Side-chain replacements in a nanobody against methylmalonyl-CoA mutase

The surface of methylmalonyl-CoA mutase covered by this nanobody consists mostly of loops, with contributions from helices and a strand. All structures and outcomes below are computed rather than measured, so every statement about binding is a prediction.

Target sequence: MGGSSAVRVVVAKPGLDGHDRGVKVVVRALRDAGVEVVYTGLRQTPEMVVSAALEEDADAIGLSVLSGAHMTIFSRVMELLAENDARDITVFGGGIIPEADVPELTDMGVAKVFTPGTPTTEISDWVRENVHSLHAGTGSG

Starting binder: QLQLVESGGGLVQAGGSMRLSCAASRNIKYHAVGWHRQAPGKQRELVAKIRGTRTNYADSVKGRFTISRDNTKNTVYLQMNSLKVEDTAVYYCAARDYREAKLYWGQGTQVTVSS

The two are predicted to dock like this:
């Protein structure tokens, strides 16, 4: 751990979607930007995602979801975080999420929703600027 | 705007105990809070953190240090037992709220462990 402070993010693609090409590109971009990423893979339940985030001591959860399932998935993740006294974990999202639903996601506590066309550098910049780890203070001095 | 003030440091004999306090200017129930330390000539390191009810410790202090929180007092504590000369450092409290792109720091409190 060469003295660099790293934000730790659990990235997941919950639901029944079997396509992860786009999320893998995002995972690579985050890792290239110095973010520590735990990618859980496809078809993860909200319970599995939250369990992974707690076990990994993550600073954030990134969810790549399809429309139709997105409101249920985000709602359950937020509920589980509250139940585990872990609302300090930042939740952000991407994938195919209707823009009209973004205000409701924000009201439930989702910090950011990215559109499918968002450049990966914008995503990684946002994470580095808006998700902080307590480890960020290590190595300064 | 969040302010953090550490207290409780001082001189202690090796093998002794000390409790540090981090008083926050407002509610920190939903903040991740950590204790860092910086020994002379060393880089600052995170030694303990608390997020909700979950705690984590650096290997060097595991089993000797305990972080805890009293939300009614907006205060986080670090109980340090079985202190070693190597624990000598300035100890800093830091807090992070997921809504803000900022890590808040206290001014630090000196802990000196003598043999």
């Amino acid at each position: 751990m060469g003295g660099s402070s790293a934000v730790r993010v659990v990235v997941a693609k919950p639901g029944l979607d079997g396509h992860d090409r786009g999320v893998k590109v995002v995972v690579r971009a985050l890792r290239d930007a110095g973010v520590e990423v735990v990618y859980t893979g496809l078809r993860q339940t909200p319970e599995m995602v939250v369990s992974a985030a707690l076990e990994e001591d993550a600073d954030a959860i990134g969810l790549s979801v399809l429309s139709g399932a997105h409101m249920t998935i985000f709602s359950r993740v937020m509920e589980l975080l509250a139940e585990n006294d872990a609302r300090d974990i930042t939740v952000f999202g991407g994938g195919i999420i209707p823009e009209a639903d973004v205000p409701e996601l924000t009201d439930m506590g989702v910090a950011k929703v990215f559109t499918p066309g968002t450049p990966t550098t914008e995503i990684s910049d946002w994470v580095r600027e808006n998700v902080h780890s307590l480890h960020a203070g290590t190595g300064s001095g | 705007q969040l302010q953090l003030v550490e207290s409780g440091g001082g001189l202690v004999q090796a093998g002794g105990s000390m409790r540090l306090s981090c008083a926050a200017s407002r509610n920190i129930k939903y903040h991740a809070v950590g204790w860092h330390r910086q020994a002379p000539g060393k880089q600052r390191e995170l030694v303990a953190k608390i997020r909700g009810t979950r705690t984590n410790y650096a290997d060097s202090v595991k089993g000797r240090f305990t972080i805890s929180r009293d939300n009614t007092k907006n205060t986080v504590y670090l109980q340090m037992n079985s202190l070693k000369v190597e624990d000598t450092a300035v100890y800093y409290c830091a807090a992070r709220d997921y809504r803000e792109a900022k890590l808040y720091w206290g001014q630090g409190t000196q802990v000196t462990v003598s043999s």

Numbering runs sequentially along each chain and follows no antibody scheme.

The first trial combines valine in place of the binder's Thr53, in CDR2, with threonine in place of Lys102, in CDR3. Predicted binding deteriorates. Thr53 has no steady partner and Lys102 only grazes target His132, so the old contacts do not explain the loss, and the variant cannot be placed reliably.

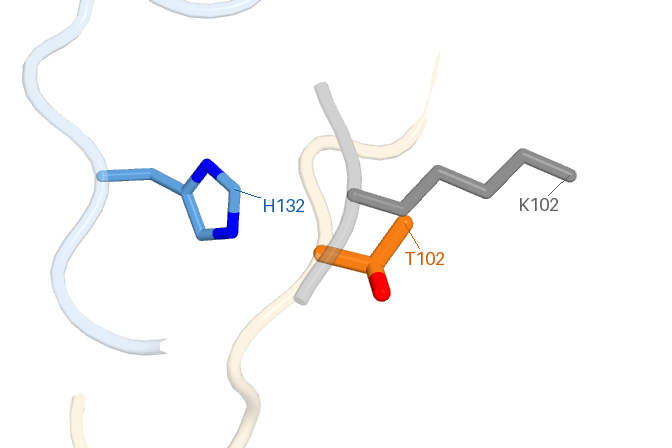
Threonine in place of Lys102 near target His132, with the old side chain gray, the new one orange and the target residue blue. These views use one predicted model apiece and draw its polar contacts as dashes; the discussion ignores those that don't recur across predictions.

In the variant with arginine in place of Thr53, the modelled interaction is weakened. Its position on the target is again uncertain. Since both variants lacking Thr53 fare worse, the threonine may support the shape of CDR2.

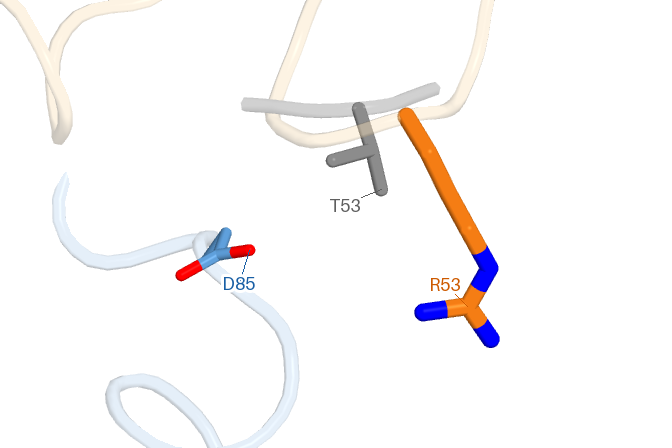
Arginine in place of Thr53, with target Asp85.

With glutamate in place of Lys49, in CDR2, the predicted hold on the target loosens greatly. The lysine forms a salt bridge with target Asp57 and rests against Leu134. No dependable complex emerges for the variant, but an acid facing Asp57 would plausibly turn attraction into repulsion.

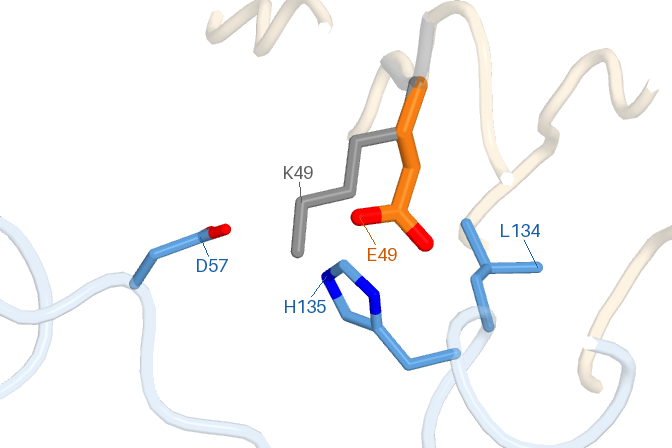
Glutamate in place of Lys49, overlaid on the earlier pose, with target Asp57, Leu134 and His135.

Given serine in place of Tyr98, in CDR3, the binder is expected to bind more strongly. Tyrosine lies against target Arg87 and Asp88, whereas serine hydrogen-bonds to the Arg87 backbone and touches Asp88 and Thr90. The binder's Arg96 also gains a salt bridge with Asp88, suggesting that a smaller residue lets the loop settle closer. This variant becomes the running best.

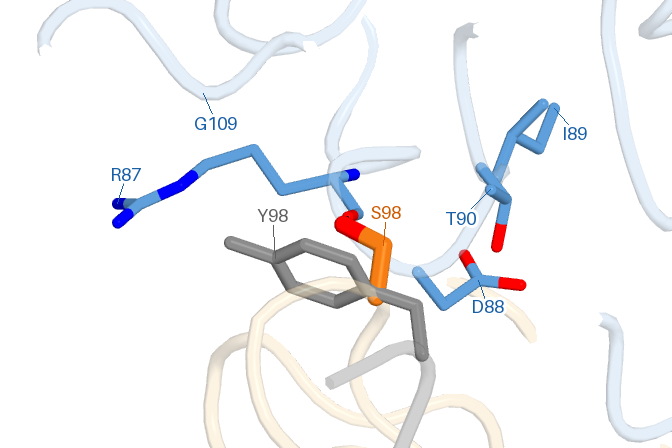
Serine in place of Tyr98, with target Arg87, Asp88 and Thr90.

Predicted binding with histidine in place of Ser98 deteriorates. Histidine keeps the hydrogen bond to the target's Arg87 backbone, but it packs as tyrosine does, against Arg87 and Asp88, and loses Thr90. Although the binder's Leu103 gains contact with target Leu134, a ring seems to suit position 98 less well, and serine stays.

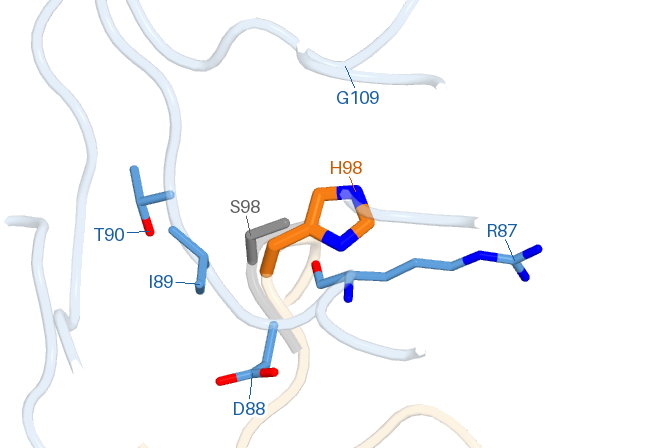
Histidine in place of Ser98, with target Arg87, Asp88 and Thr90.

In the variant with tyrosine in place of Arg51, in CDR2, the computed interaction is greatly weakened. Arginine pairs with target Asp57 and Asp88, hydrogen-bonds to the Ala58 backbone and lies against Ala86 and Ile89. The variant has no trustworthy placement, but a neutral ring presumably cannot substitute for a positive charge between these aspartates.

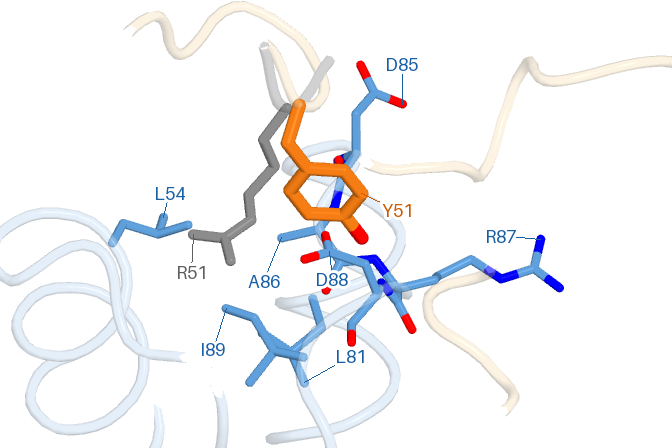
Tyrosine in place of Arg51, overlaid on the earlier pose, with target Ala86, Asp88 and Ile89.

With valine in place of Lys49 and isoleucine in place of Arg51, the predicted hold loosens greatly. Neither hydrocarbon side chain can form the former salt bridges to the target's aspartates, and the complex cannot be modelled with confidence. The result agrees with the single replacements at these positions, though the loss cannot be divided between them.

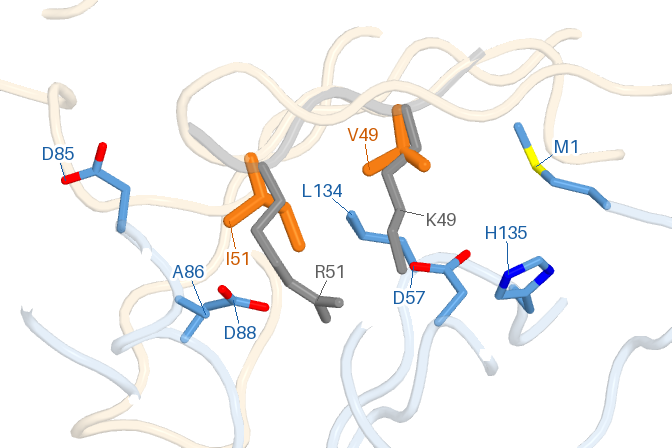
Valine in place of Lys49 and isoleucine in place of Arg51, overlaid on the earlier pose, with target Asp57, Asp88 and Leu134.

If the binder carries isoleucine in place of Ala32, in CDR1, it is expected to bind less strongly. Alanine touches target Asp88, and isoleucine reaches Leu134 as well. The added contact brings no net benefit, perhaps because a bulky nonpolar group crowds the charged aspartate.

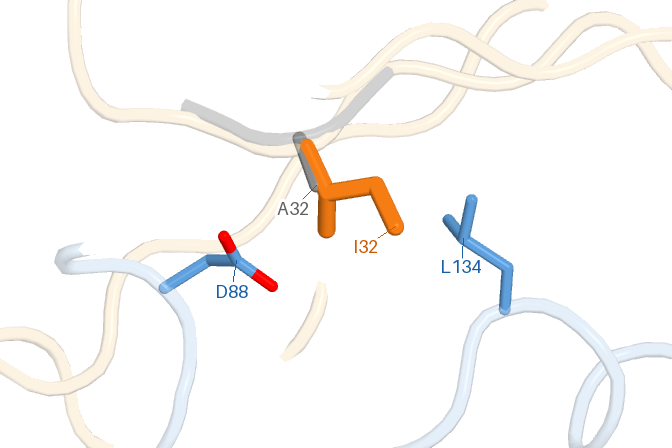
Isoleucine in place of Ala32, with target Asp88 and Leu134.

Modelled binding with histidine in place of Tyr30, also in CDR1, improves. Both rings rest against target Arg87, so the differences lie nearby. The binder's Asp97 gains packing and a salt bridge with Arg87, and Ser98 gains a hydrogen bond to it between backbones, while Arg96 loses its salt bridge with target Asp88. The smaller ring may leave Arg87 freer to meet CDR3. His30 joins Ser98 in the running best.

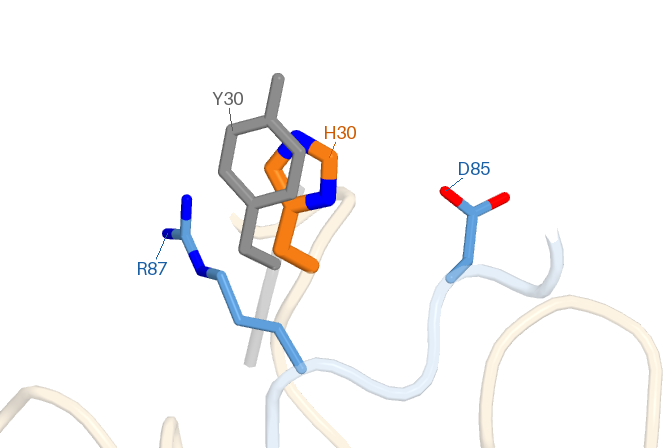
Histidine in place of Tyr30, with target Asp85 and Arg87.

In the variant with valine in place of Ala32 and leucine in place of CDR3's Arg96, the predicted interaction is greatly weakened. Arginine hydrogen-bonds to target Thr90 and the backbones of Asp88 and His132, whereas leucine merely lies against Asp88. Val32 adds contact with target Leu134, but the binder's His30 and Asp97 lose their packing against Arg87, and Arg51 loses its bond to the target's Ala58 backbone. Either replacement, or both, could be responsible.

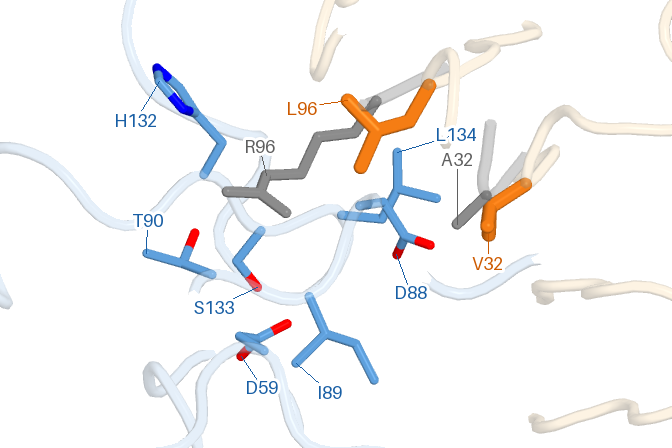
Valine in place of Ala32 and leucine in place of Arg96, with target Asp88, Thr90, His132 and Leu134.

With leucine in place of Ala101, in CDR3, the computed hold is essentially unchanged. The backbone hydrogen bond to target His132 persists, and the longer side chain reaches Ala111 and Asn130. Elsewhere, gains and losses may cancel: Arg96, for example, trades its bond to target Thr90 for a salt bridge with Asp59, and Arg51 loses its bond to target Ala58. The running best keeps alanine.

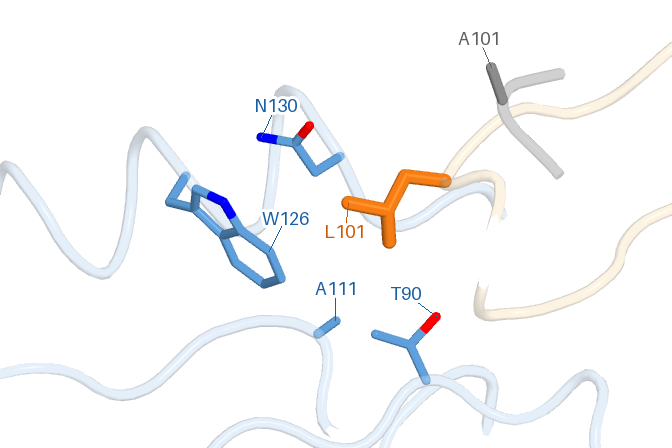
Leucine in place of Ala101, with target Ala111, Trp126 and Asn130.

Given serine in place of His31, in CDR1, the binder is expected to bind about as strongly. Histidine has no lasting contact, and serine only brushes target Asp88. Neighbouring contacts shift, with His30 gaining a backbone bond to Asp88 as Ala32 loses touch with it. Position 31 appears peripheral, and the replacement is not carried forward.

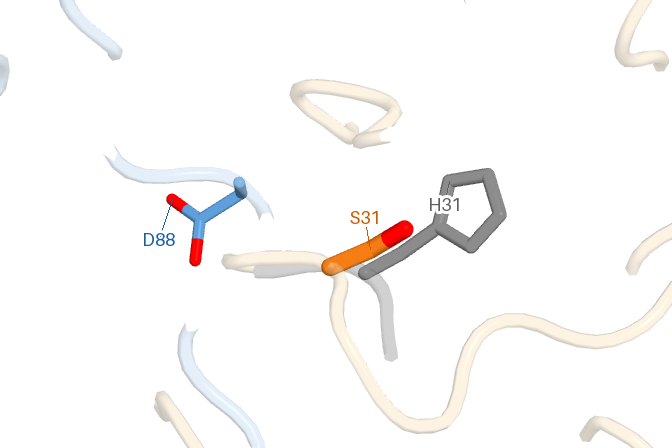
Serine in place of His31, with target Asp88.

Predicted binding with valine in place of Arg96 and leucine in place of Ala101 improves greatly. Valine gives up arginine's hydrogen bonds and sits against target His132 and Leu134, while Leu101 again reaches Ala111 and Asn130. The binder's His30 gains a backbone bond to target Asp88, Ala32 meets Leu134 and Lys49 bonds to His135, although Arg51 and Arg54 in CDR2 lose some packing. Because Leu101 alone changes little, the gain appears to require Val96, possibly in cooperation with the leucine. Compact valine may fit against Leu134 in a way that leucine at 96, tried only beside Val32, does not. Both replacements enter the running best.

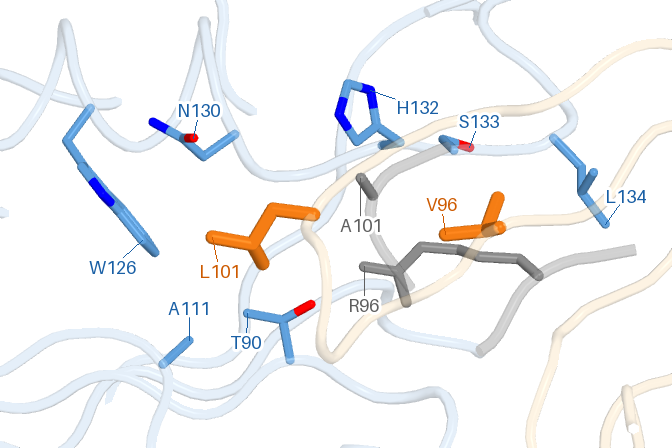
Valine in place of Arg96 and leucine in place of Ala101, with target Ala111, Asn130, His132 and Leu134.

In the variant with tyrosine in place of Arg54, in CDR2, the modelled interaction is greatly weakened. In the running best, this arginine forms a salt bridge with target Asp88 and hydrogen-bonds to the backbones of Asn84 and Asp85. Tyrosine only leans on Leu54, and the binder's Lys49 and Arg51 lose hydrogen bonds too. New CDR1 packing against target Ala82 and Asp85 apparently cannot make up for this polar network.

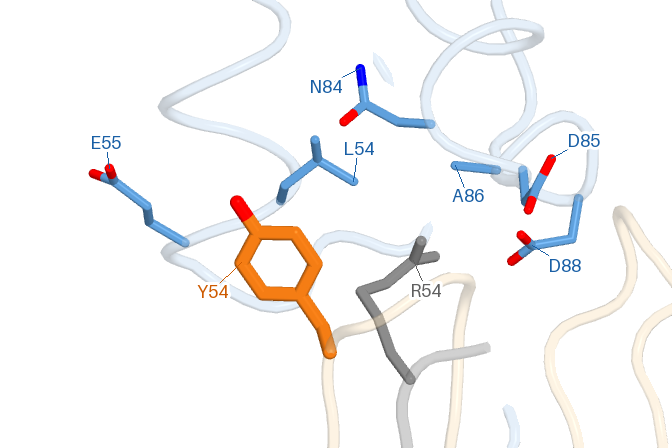
Tyrosine in place of Arg54, with target Leu54, Asn84, Asp85 and Asp88.

With lysine in place of Arg51, the predicted hold is about the same. Lysine keeps the salt bridge with target Asp57 and the packing against Asp88, but lacks arginine's bonds to the target backbone and its salt bridge with Asp88. Set beside the uncharged replacements, this suggests that positive charge near Asp57 is what chiefly matters here. The running best retains arginine.

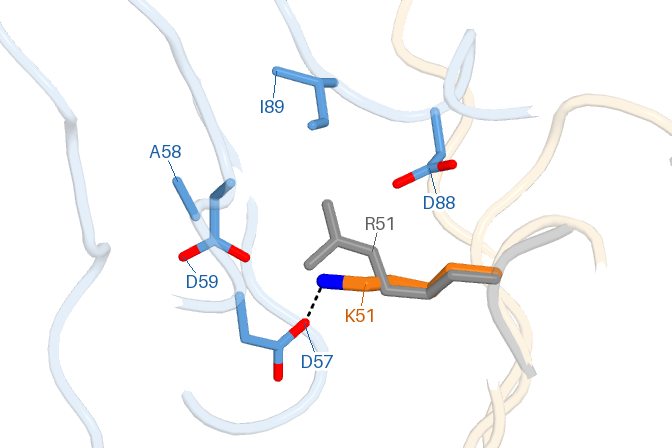
Lysine in place of Arg51, with target Asp57, Ala58 and Asp88.

The best design overall carries histidine in place of Tyr30, valine in place of Arg96, serine in place of Tyr98 and leucine in place of Ala101. Its interface is modelled with confidence, and its predicted binding is far better than that of the starting binder.

Final sequence: QLQLVESGGGLVQAGGSMRLSCAASRNIKHHAVGWHRQAPGKQRELVAKIRGTRTNYADSVKGRFTISRDNTKNTVYLQMNSLKVEDTAVYYCAAVDSRELKLYWGQGTQVTVSS

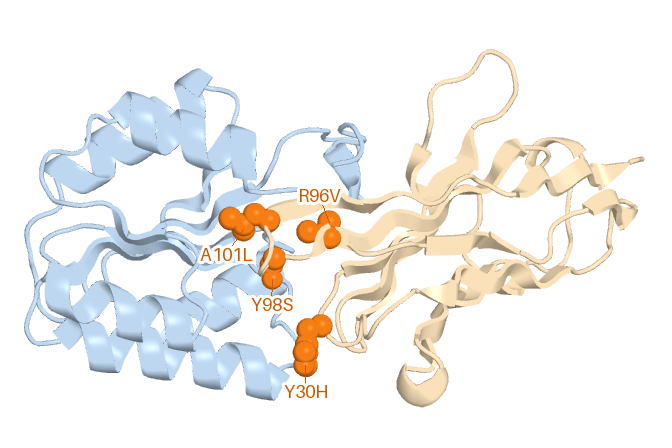
The whole final complex, with the target pale blue, the binder pale orange and the side chains that differ from the start as orange spheres.

Against this target, the predictions favor a binder that meets the acidic Asp57 and Asp88 with positive charge from CDR2: lysine at 49, arginine or lysine at 51, and arginine at 54. In CDR3 they favor valine at 96, against target His132 and Leu134, in combination with leucine at 101, against Ala111 and Asn130. Around target Arg87, they prefer a small polar serine at 98 and histidine over tyrosine at 30. They also favor keeping alanine at 32 and, with less structural explanation, threonine at 53. The changes they discourage are reversing or removing the CDR2 charges, placing a ring at 98 and adding bulk at 32, even where the larger side chain touches more of the target.